# Substitutions in a nanobody against an Agaricales DRBM domain

The starting design is a 118-residue nanobody (VHH) modelled against a DRBM domain-containing protein from Agaricales. All structures and binding effects described here are computed, and none has been measured.

Target sequence: MSTNQHFRMQLNNRCQYLGKSHKFEDSTTGPQHQPTWTSIAYVNGIEYGQGSGPSRDVAKERAAQQALNALG

Starting design: QVQLQESGGGLVQAGGSLRLSCAGSGRDFEDMESAWFRQAPGKEREFVSSIDPSGKIDVYRDSVKGRFTIARDNAANAVYLQMNSLKPEDTAVYYCAANDDNGYKFYWGQGTQVTVSS

Co-folded model of the target and the binder:
């Protein structure tokens, strides 16, 4: 699965437009050789998106996409 | 710290082509994803295209797919946007952007004007 970071850049762009901050918090579960990454996207400290995947980048992209959708 | 400088904008007739360049400063630019955004007057800045650090994975907004091509040359610390079959609706200030591999720091250039006349 592609790990291109374009949703993270789009979230940053949207937050700058709205005057809001954003942050990601990442974690893992499962065995170390095949972990599941989970990322939570916060906008002004409030959870706007969550994503999971086989890598940190995939999880962050999915969280960013969800946060963009929630911001409208 | 990375600084981005765009160039290659200008006035072009509809159907024409332009190539934008984004020069990155700093050693970390080749490890960053880079993107082009654009902002037309009175509109929010919108995503155009992005490319991963390796140069192999590119993404495009639907309205430019097939007309625009993003590429990078890490030896030159540069990212390019080849814009073909330009339309008046492509008129905007085009911004180069980059973010680090953790998605923590985002960098934006000053923008370069592209004007497409009929």
């Amino acid at each position: 699965m592609s790990t291109n970071q374009h949703f993270r850049m789009q979230l940053n762009n949207r937050c700058q437009y709205l005057g809001k901050s954003h942050k990601f918090e990442d974690s893992t579960t499962g065995p170390q050789h095949q972990p599941t990454w989970t990322s939570i996207a916060y906008v002004n400290g409030i959870e706007y998106g969550q994503g999971s995947g086989p890598s940190r980048d995939v999880a962050k992209e999915r969280a960013a996409q969800q946060a963009l959708n929630a911001l409208g | 710290q990375v600084q981005l400088q765009e160039s290659g904008g200008g006035l072009v007739q509809a159907g024409g082509s332009l190539r934008l360049s984004c020069a990155g400063s700093g050693r970390d630019f080749e490890d960053m994803e880079s993107a082009w955004f654009r902002q037309a007057p009175g509109k929010e800045r919108e995503f155009v295209s992005s490319i991963d650090p390796s140069g192999k994975i590119d993404v495009y907004r639907d309205s430019v797919k097939g007309r625009f091509t993003i590429a990078r040359d890490n030896a030159a610390n540069a990212v390019y946007l080849q814009m073909n079959s330009l339309k008046p609706e492509d008129t905007a200030v085009y911004y180069c952007a980059a973010n680090d591999d953790n998605g923590y720091k985002f960098y934006w250039g000053q923008g370069t004007q592209v004007t497409v006349s009929s």

Residues are numbered sequentially along each chain, not by an antibody scheme. The nanobody sits on the target's N-terminal loop and the helix that follows. In CDR1 and CDR2, Glu33, Ser50, Ile57 and Val59 meet the target's Asn4 to His6. Ala35, Phe37, Asn99 and Phe106 surround target Met9, while framework residues Glu44, Arg45, Phe47 and Trp108 also lie along the helix.

Each mutant is compared with the parent, meaning the best design so far, which is initially the starting design.

## 1. S54D and K56S

Together, S54D and K56S are predicted to destabilize the complex. Neither CDR2 position has a steady target contact in the parent, and the mutant cannot be placed with confidence. The pair makes the loop more negative, but the contacts do not explain the result.

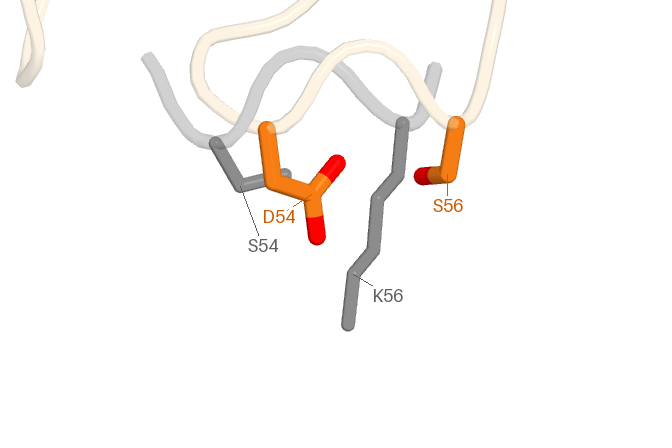
S54D and K56S, with old side chains gray and new ones orange; target residues, blue in these close-ups, are too distant to appear here. Only one of the repeated predictions is pictured each time, with dashes for its possible hydrogen bonds; the text goes by what most predictions agree on, which may be fewer bonds.

## 2. S50L and V59L

The CDR2 substitutions S50L and V59L are expected to reduce affinity greatly. Ser50 hydrogen-bonds to target Asn4, and Val59 rests against target Asn4 and His6. Leucine cannot replace the hydroxyl, and added bulk may crowd this polar loop, although no reliable pose emerges to confirm it.

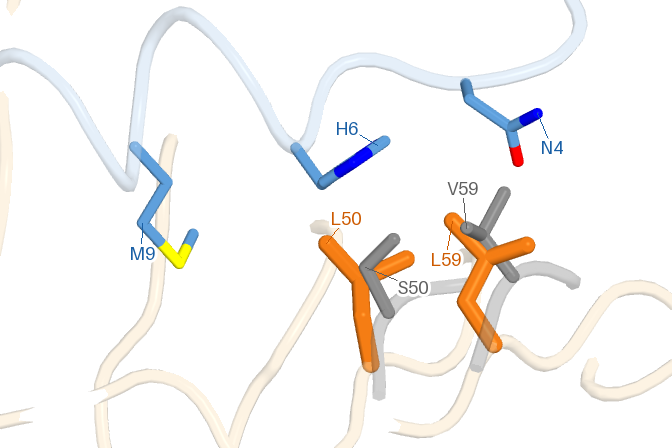
V59L and S50L beside target Asn4, His6 and Met9.

## 3. E33L and I51A

Combining E33L with I51A is computed to be strongly unfavorable. In CDR1, Glu33 hydrogen-bonds to the target backbone at Gln5 and His6, which a leucine side chain cannot do. Ile51 only grazes target Asn4, but shrinking it could loosen CDR2. The mutant's placement is uncertain, and either change could be responsible.

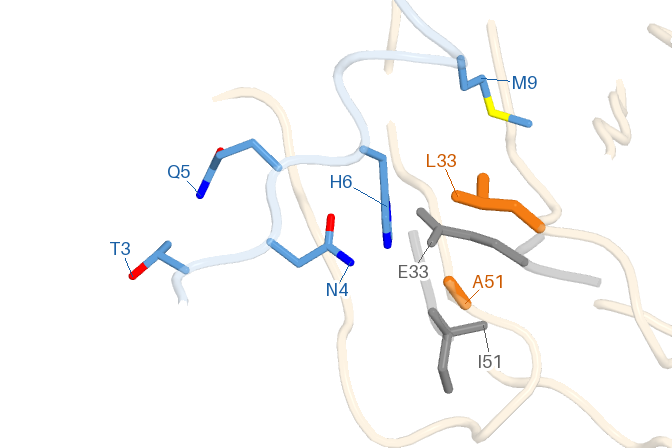
E33L and I51A near target Thr3 to His6 and Met9.

## 4. Y104I and F106S

With Y104I and F106S in CDR3, the mutant is far inferior by the score. Phe106 lies against target Arg8, Met9, Asn12 and His22, whereas Tyr104 just brushes target Lys23 and Phe24. No dependable pose results, perhaps because serine gives up the ring's packing without offering enough in return.

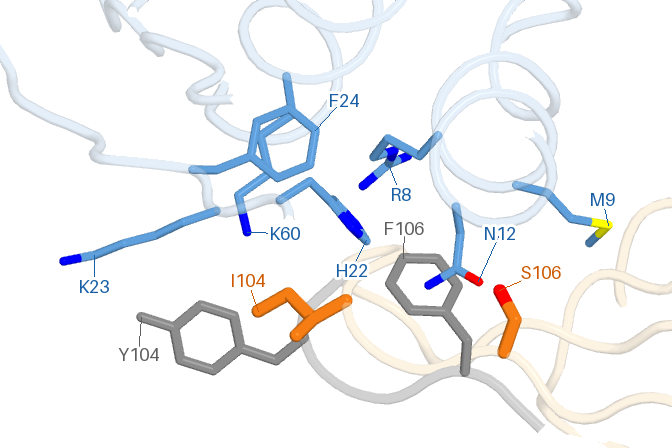
F106S and Y104I with target Arg8, Met9, Asn12, His22 to Phe24 and Lys60.

## 5. S34I, A98Y, N102Y and Y104L

The set S34I, A98Y, N102Y and Y104L is predicted to destabilize the complex severely. Ser34 and Ala98 are small residues at the fringe of target Met9, and the Asn102 backbone hydrogen-bonds to target Lys60. Larger side chains at the bases of CDR1 and CDR3 may distort those loops, but the model is too uncertain to tell.

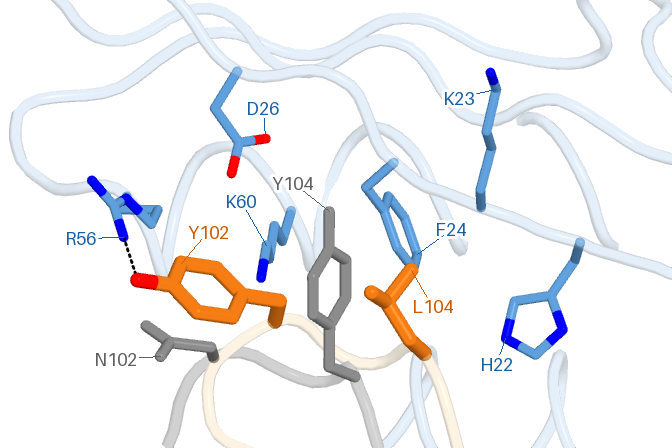
Y104L and N102Y near target His22 to Phe24, Asp26, Arg56 and Lys60.

## 6. E33T, D52R, D100R and N102G

Introducing E33T, D52R, D100R and N102G is expected to reduce affinity sharply. The parent's Glu33 engages the target's N-terminal loop and its Asn102 reaches target Lys60, while Asp52 and Asp100 make only marginal contact. No trustworthy pose is found. Swapping aspartates for arginines could be costly near a surface bearing Arg8 and Lys60.

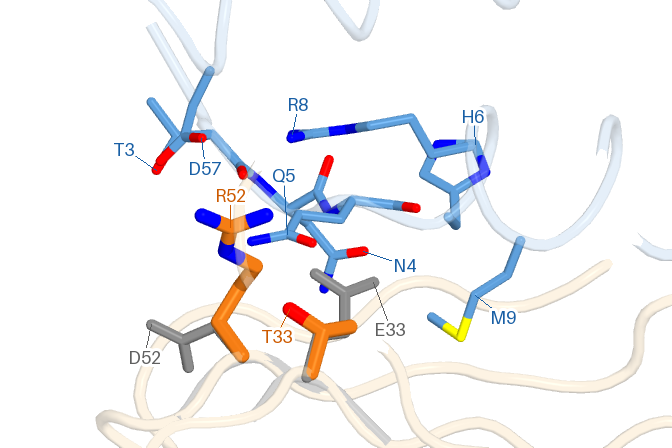
E33T and D52R, with the mutant laid onto the parent's pose, near target Thr3 to His6, Arg8, Met9 and Asp57.

## 7. D58S, V59Y, Y104D and F106A

The mutant carrying D58S, V59Y, Y104D and F106A is computed to be highly unfavorable. It places a large ring where Val59 meets target Asn4 and His6, and removes the Phe106 ring from beside target Met9. Asp58 and Tyr104 are peripheral. Crowding and lost packing are both plausible, though the pose is unresolved.

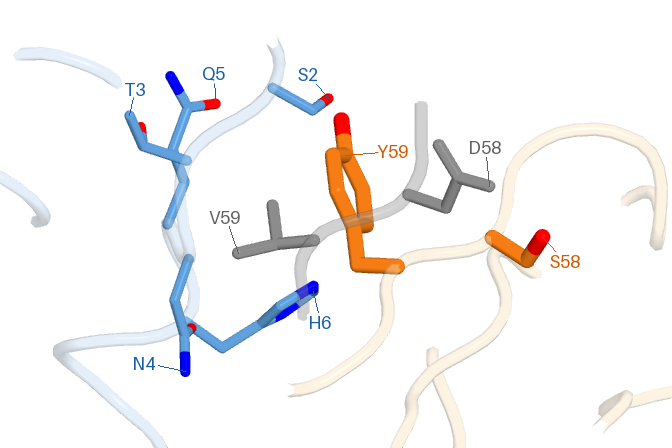
V59Y and D58S alongside target Ser2 to His6.

## 8. S50V and D100T

Pairing S50V with D100T gives a mutant that is inferior by the score and has no settled pose. Asp100 scarcely reaches target Gln5, but Ser50 hydrogen-bonds to target Asn4. Valine, like leucine in mutant 2, lacks the hydroxyl, which suggests that this polar contact matters. Neither mutant tests it alone.

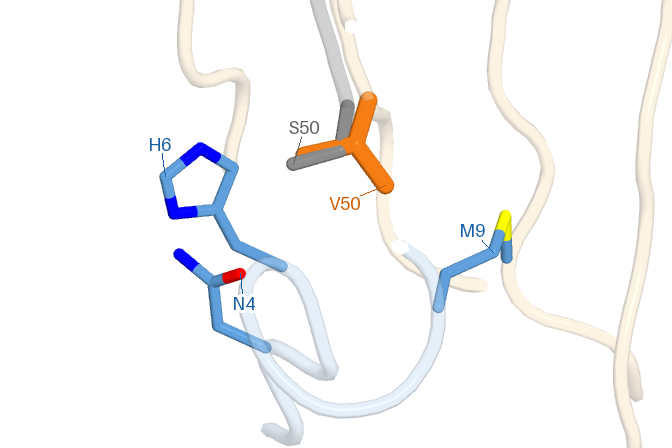
S50V next to target Asn4, His6 and Met9.

## 9. A35S, D52R, N99K and D100G

A35S, D52R, N99K and D100G are jointly predicted to destabilize the complex by a wide margin. Ala35 and Asn99 both touch target Met9, and Asn99 hydrogen-bonds to target Gln5. The mutant cannot be reliably positioned. As in mutant 6, it trades acidic groups for basic ones, and Lys99 may be repelled by target Arg8.

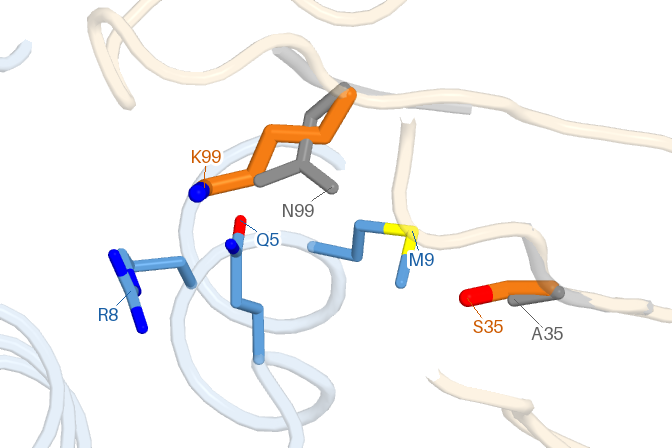
N99K and A35S, with the mutant superposed on the parent's pose, beside target Gln5, Arg8 and Met9.

## 10. S34V, D101L, N102D and G103N

The combination of S34V, D101L, N102D and G103N is expected to reduce affinity. Of the replaced residues, only Asn102 has a firm contact, through its backbone to target Lys60. Losing the flexibility of Gly103 might reshape the tip of CDR3, but with no credible pose the cause stays open.

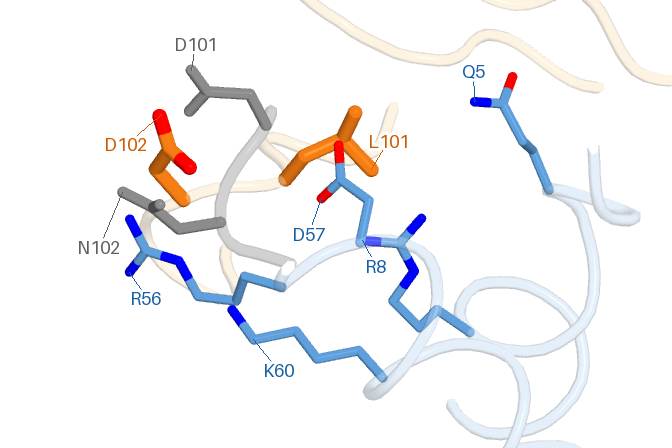
D101L and N102D near target Gln5, Arg8, Arg56, Asp57 and Lys60.

## 11. I51V, D58P, N99S and F106Y

With I51V, D58P, N99S and F106Y, the mutant is much inferior by the score. Asn99 and Phe106 flank target Met9, while Ile51 and Asp58 hardly meet the target. Proline could disrupt the strand leaving CDR2, and tyrosine adds a hydroxyl that must be accommodated. The uncertain model cannot separate these effects.

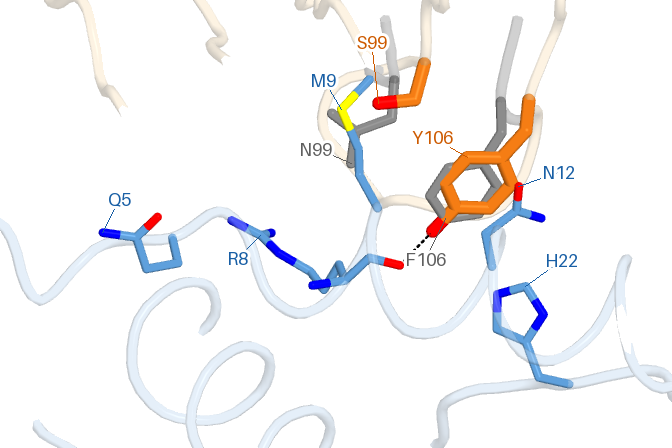
F106Y and N99S with target Gln5, Arg8, Met9, Asn12 and His22.

## 12. E33T and N102G

Made together, E33T and N102G are predicted to stabilize the complex substantially, and this mutant becomes the parent. Thr33 keeps the packing of Glu33 against target Asn4, Gln5 and Met9, but hydrogen-bonds to the target backbone at Thr3 and Gln5 instead of Gln5 and His6. Gly102 has no steady contact here.

CDR2 also adjusts around target Asn4: the Ser50 backbone gains a hydrogen bond to it, Asp52 packs against it, and Val59 lets go. The shorter threonine may let the target loop settle closer, though the credit belongs to the pair. Mutant 6 contains both substitutions, so its poor outcome points to D52R, D100R or both.

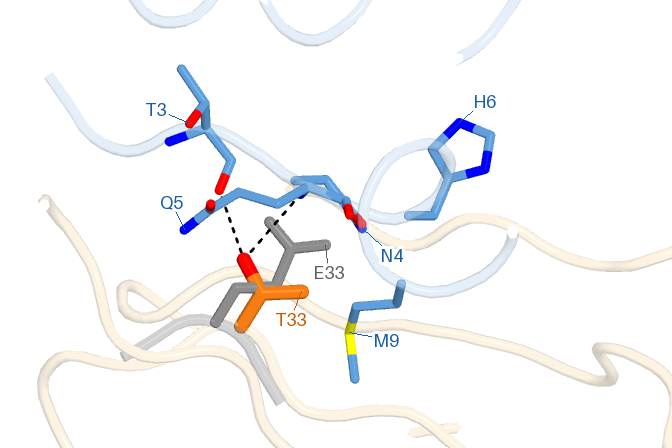
E33T against target Thr3 to His6 and Met9.

## 13. K56S, N99S, Y104D and F106D

Adding K56S, N99S, Y104D and F106D is expected to enhance affinity, and all four are carried forward into the new parent. Asp106 forms a salt bridge with target Arg8 and a hydrogen bond to target Asn12, while still touching Met9. Ser99 stays against target Met9 and gains a hydrogen bond to Arg8, as does the Gly103 backbone.

The costs are the hydrogen bonds from Tyr104 to target Lys60 and from Trp108 to target Asn12, plus the Phe106 contact with target His22. Ser56 and Asp104 make no steady contact. The gain probably comes from giving target Arg8 polar and acidic partners. K56S, Y104D and N99S each appear in an earlier rejected mutant, so a poor combination need not condemn its members.

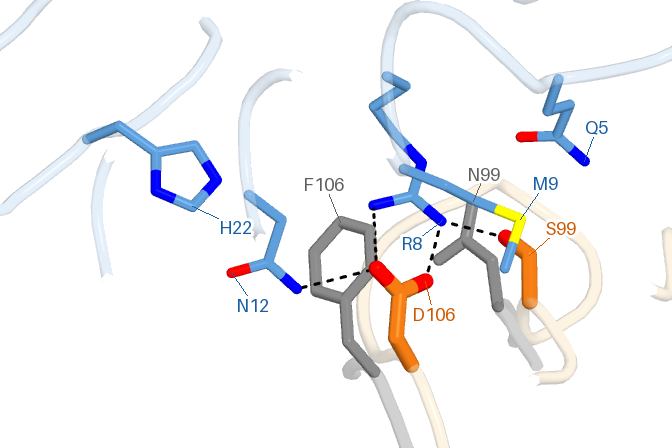
F106D and N99S around target Gln5, Arg8, Met9, Asn12 and His22.

## 14. T33H, D58S, A97Y and D106W

T33H, D58S, A97Y and D106W are computed to be very unfavorable as a group. Rings replace Thr33 at the target loop, Ala97 near target Met9, and Asp106 beside target Arg8. No convincing pose remains. Tryptophan cannot keep the salt bridge, and the combined bulk may hold the two surfaces apart.

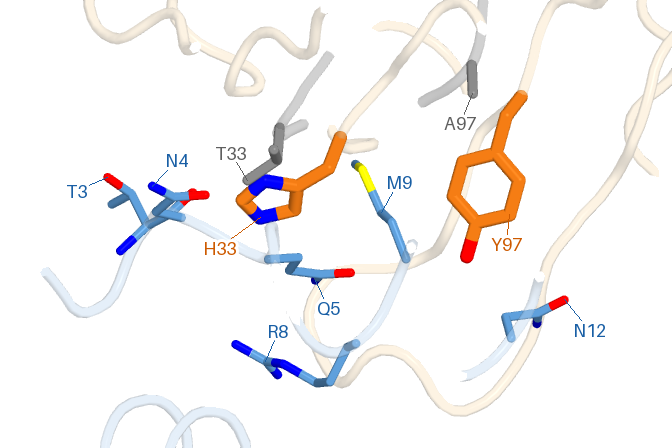
T33H and A97Y near target Thr3 to Gln5, Arg8, Met9 and Asn12.

## 15. T33D, D52Q, I57T and D100N

The substitutions T33D, D52Q, I57T and D100N are expected to reduce affinity markedly. Asp33 keeps the bond to the target's Gln5 backbone but loses the one to Thr3 and the packing on Met9. Gln52 lies against target Thr3 and Asn4 without Asp52's hydrogen bond to Ser2.

Thr57 loses both the backbone bond and the packing that Ile57 makes with target Asn4. Asn100 stays peripheral, and Asp106 slips off target Met9. A looser hold on the target's N-terminal loop is the likely cause.

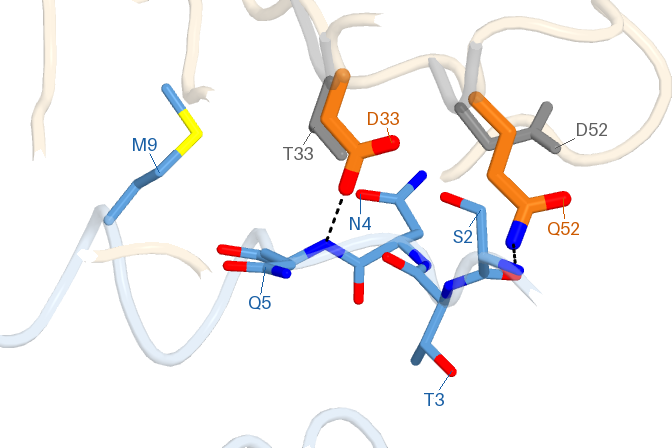
T33D and D52Q beside target Ser2 to Gln5 and Met9.

## 16. S50A, D52S, G102A and G103F

The mutant with S50A, D52S, G102A and G103F is far inferior by the score. Ala50 and Ser52 give up the bonds to target Asn4 and Ser2, and the unchanged Thr33 loses its bonds to the target backbone.

In this parent, the backbones of Gly102 and Gly103 bond to target Lys60 and Arg8, respectively. Their replacements make no steady contact, possibly because the turn needs glycine's flexibility. A new salt bridge from Asp101 to target Arg8 apparently cannot compensate.

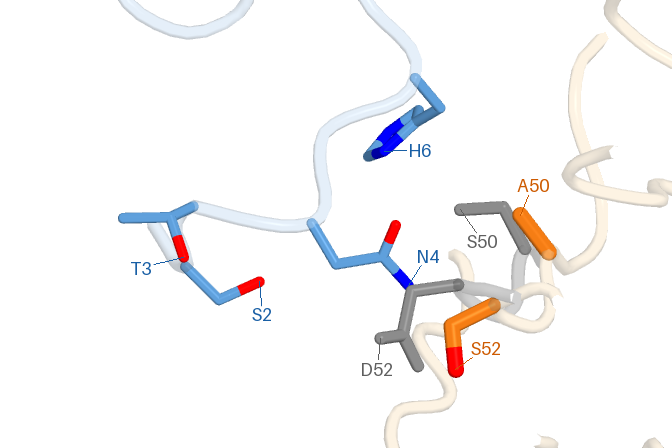
S50A and D52S near target Ser2, Thr3, Asn4 and His6.

## 17. A35M, S99D, G103R and D106E

A35M, S99D, G103R and D106E are predicted to destabilize the complex heavily. All four enlarge residues that contact target Arg8 or Met9, and the mutant's position becomes uncertain. Glu106 keeps the negative charge and Asp99 adds another, so acidity alone seems insufficient. Crowding, or repulsion between Arg103 and target Arg8, may outweigh it.

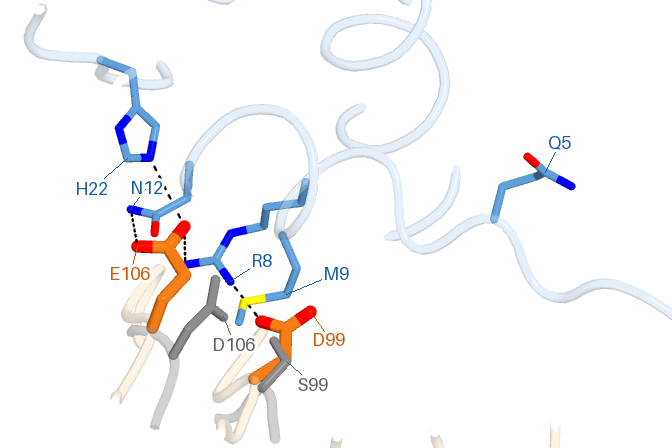
D106E and S99D with target Gln5, Arg8, Met9, Asn12 and His22.

## 18. D52E and D106N

The conservative pair D52E and D106N is computed to be unfavorable. Glu52 still bonds to target Ser2 but no longer packs against Asn4. Nearby, Thr33 loses contact with target Thr3 and Asn4, and Pro53 leaves target Ser2.

Asn106 bonds to the target's Met9 backbone but, being neutral, forms no salt bridge with Arg8. New backbone bonds from Asp101, Gly103 and Asp104 to target Arg8, His22 and Asn12 may soften the loss. Both length at position 52 and charge at 106 could matter.

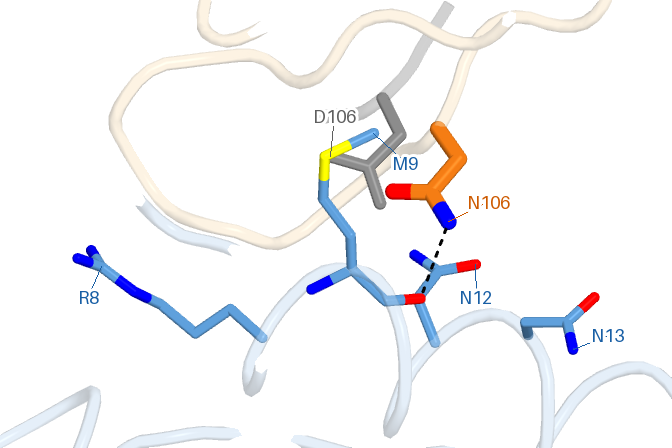
D106N among target Arg8, Met9, Asn12 and Asn13.

## 19. D52L and D106Y

D52L with D106Y is expected to reduce affinity steeply. Leu52 only skims the target loop, and Thr33 loses its bonds to the target backbone. Tyr106 covers target Arg8, Met9, Asn12 and His22 much as the original phenylalanine does, and Trp108 regains its bond to target Asn12, but the salt bridge is gone.

Thr33 also loses contacts in mutants 16 and 18, where Asp52 is likewise replaced, suggesting that these two binder residues support each other.

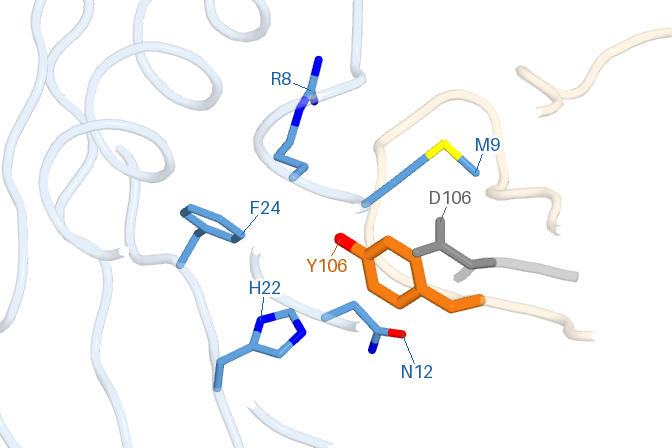
D106Y against target Arg8, Met9, Asn12, His22 and Phe24.

## The final design and what the target asks for

The best design overall is mutant 13, carrying E33T, K56S, N99S, N102G, Y104D and F106D. It is far superior to the starting design by the score, and its interface is predicted with confidence.

Final design: QVQLQESGGGLVQAGGSLRLSCAGSGRDFEDMTSAWFRQAPGKEREFVSSIDPSGSIDVYRDSVKGRFTIARDNAANAVYLQMNSLKPEDTAVYYCAASDDGGDKDYWGQGTQVTVSS

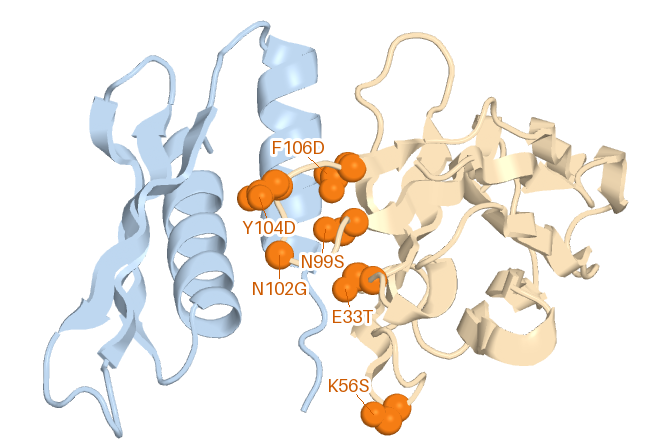
The whole final complex, with the target pale blue, the binder pale orange and side chains that differ from the start as orange spheres.

At the target's Ser2 to Gln5 loop, the predictions favor short hydrogen-bonding side chains on the binder: Thr33, Ser50 and Asp52, with Ile57 packing beside Asn4. At target Arg8, they favor Asp106 for the salt bridge and a small Ser99, with glycines at 102 and 103 presenting their backbones to target Lys60 and Arg8. These preferences are inferred from combined substitutions.

Target Met9 is enclosed by the binder's compact Thr33, Ala35, Ser99 and Asp106, together with Phe37. The framework supplies the rest: Phe47 on target His6 and Gln10, Arg45 and Trp108 on target Asn13, and the acidic Glu44 paired with target Arg14. These framework positions persist in the final design but remain untested.

The predictions argue against hydrophobic replacements at binder positions 33, 50 and 52, added bulk around target Met9, new positive charge near target Arg8, and giving up the aspartate at either 52 or 106.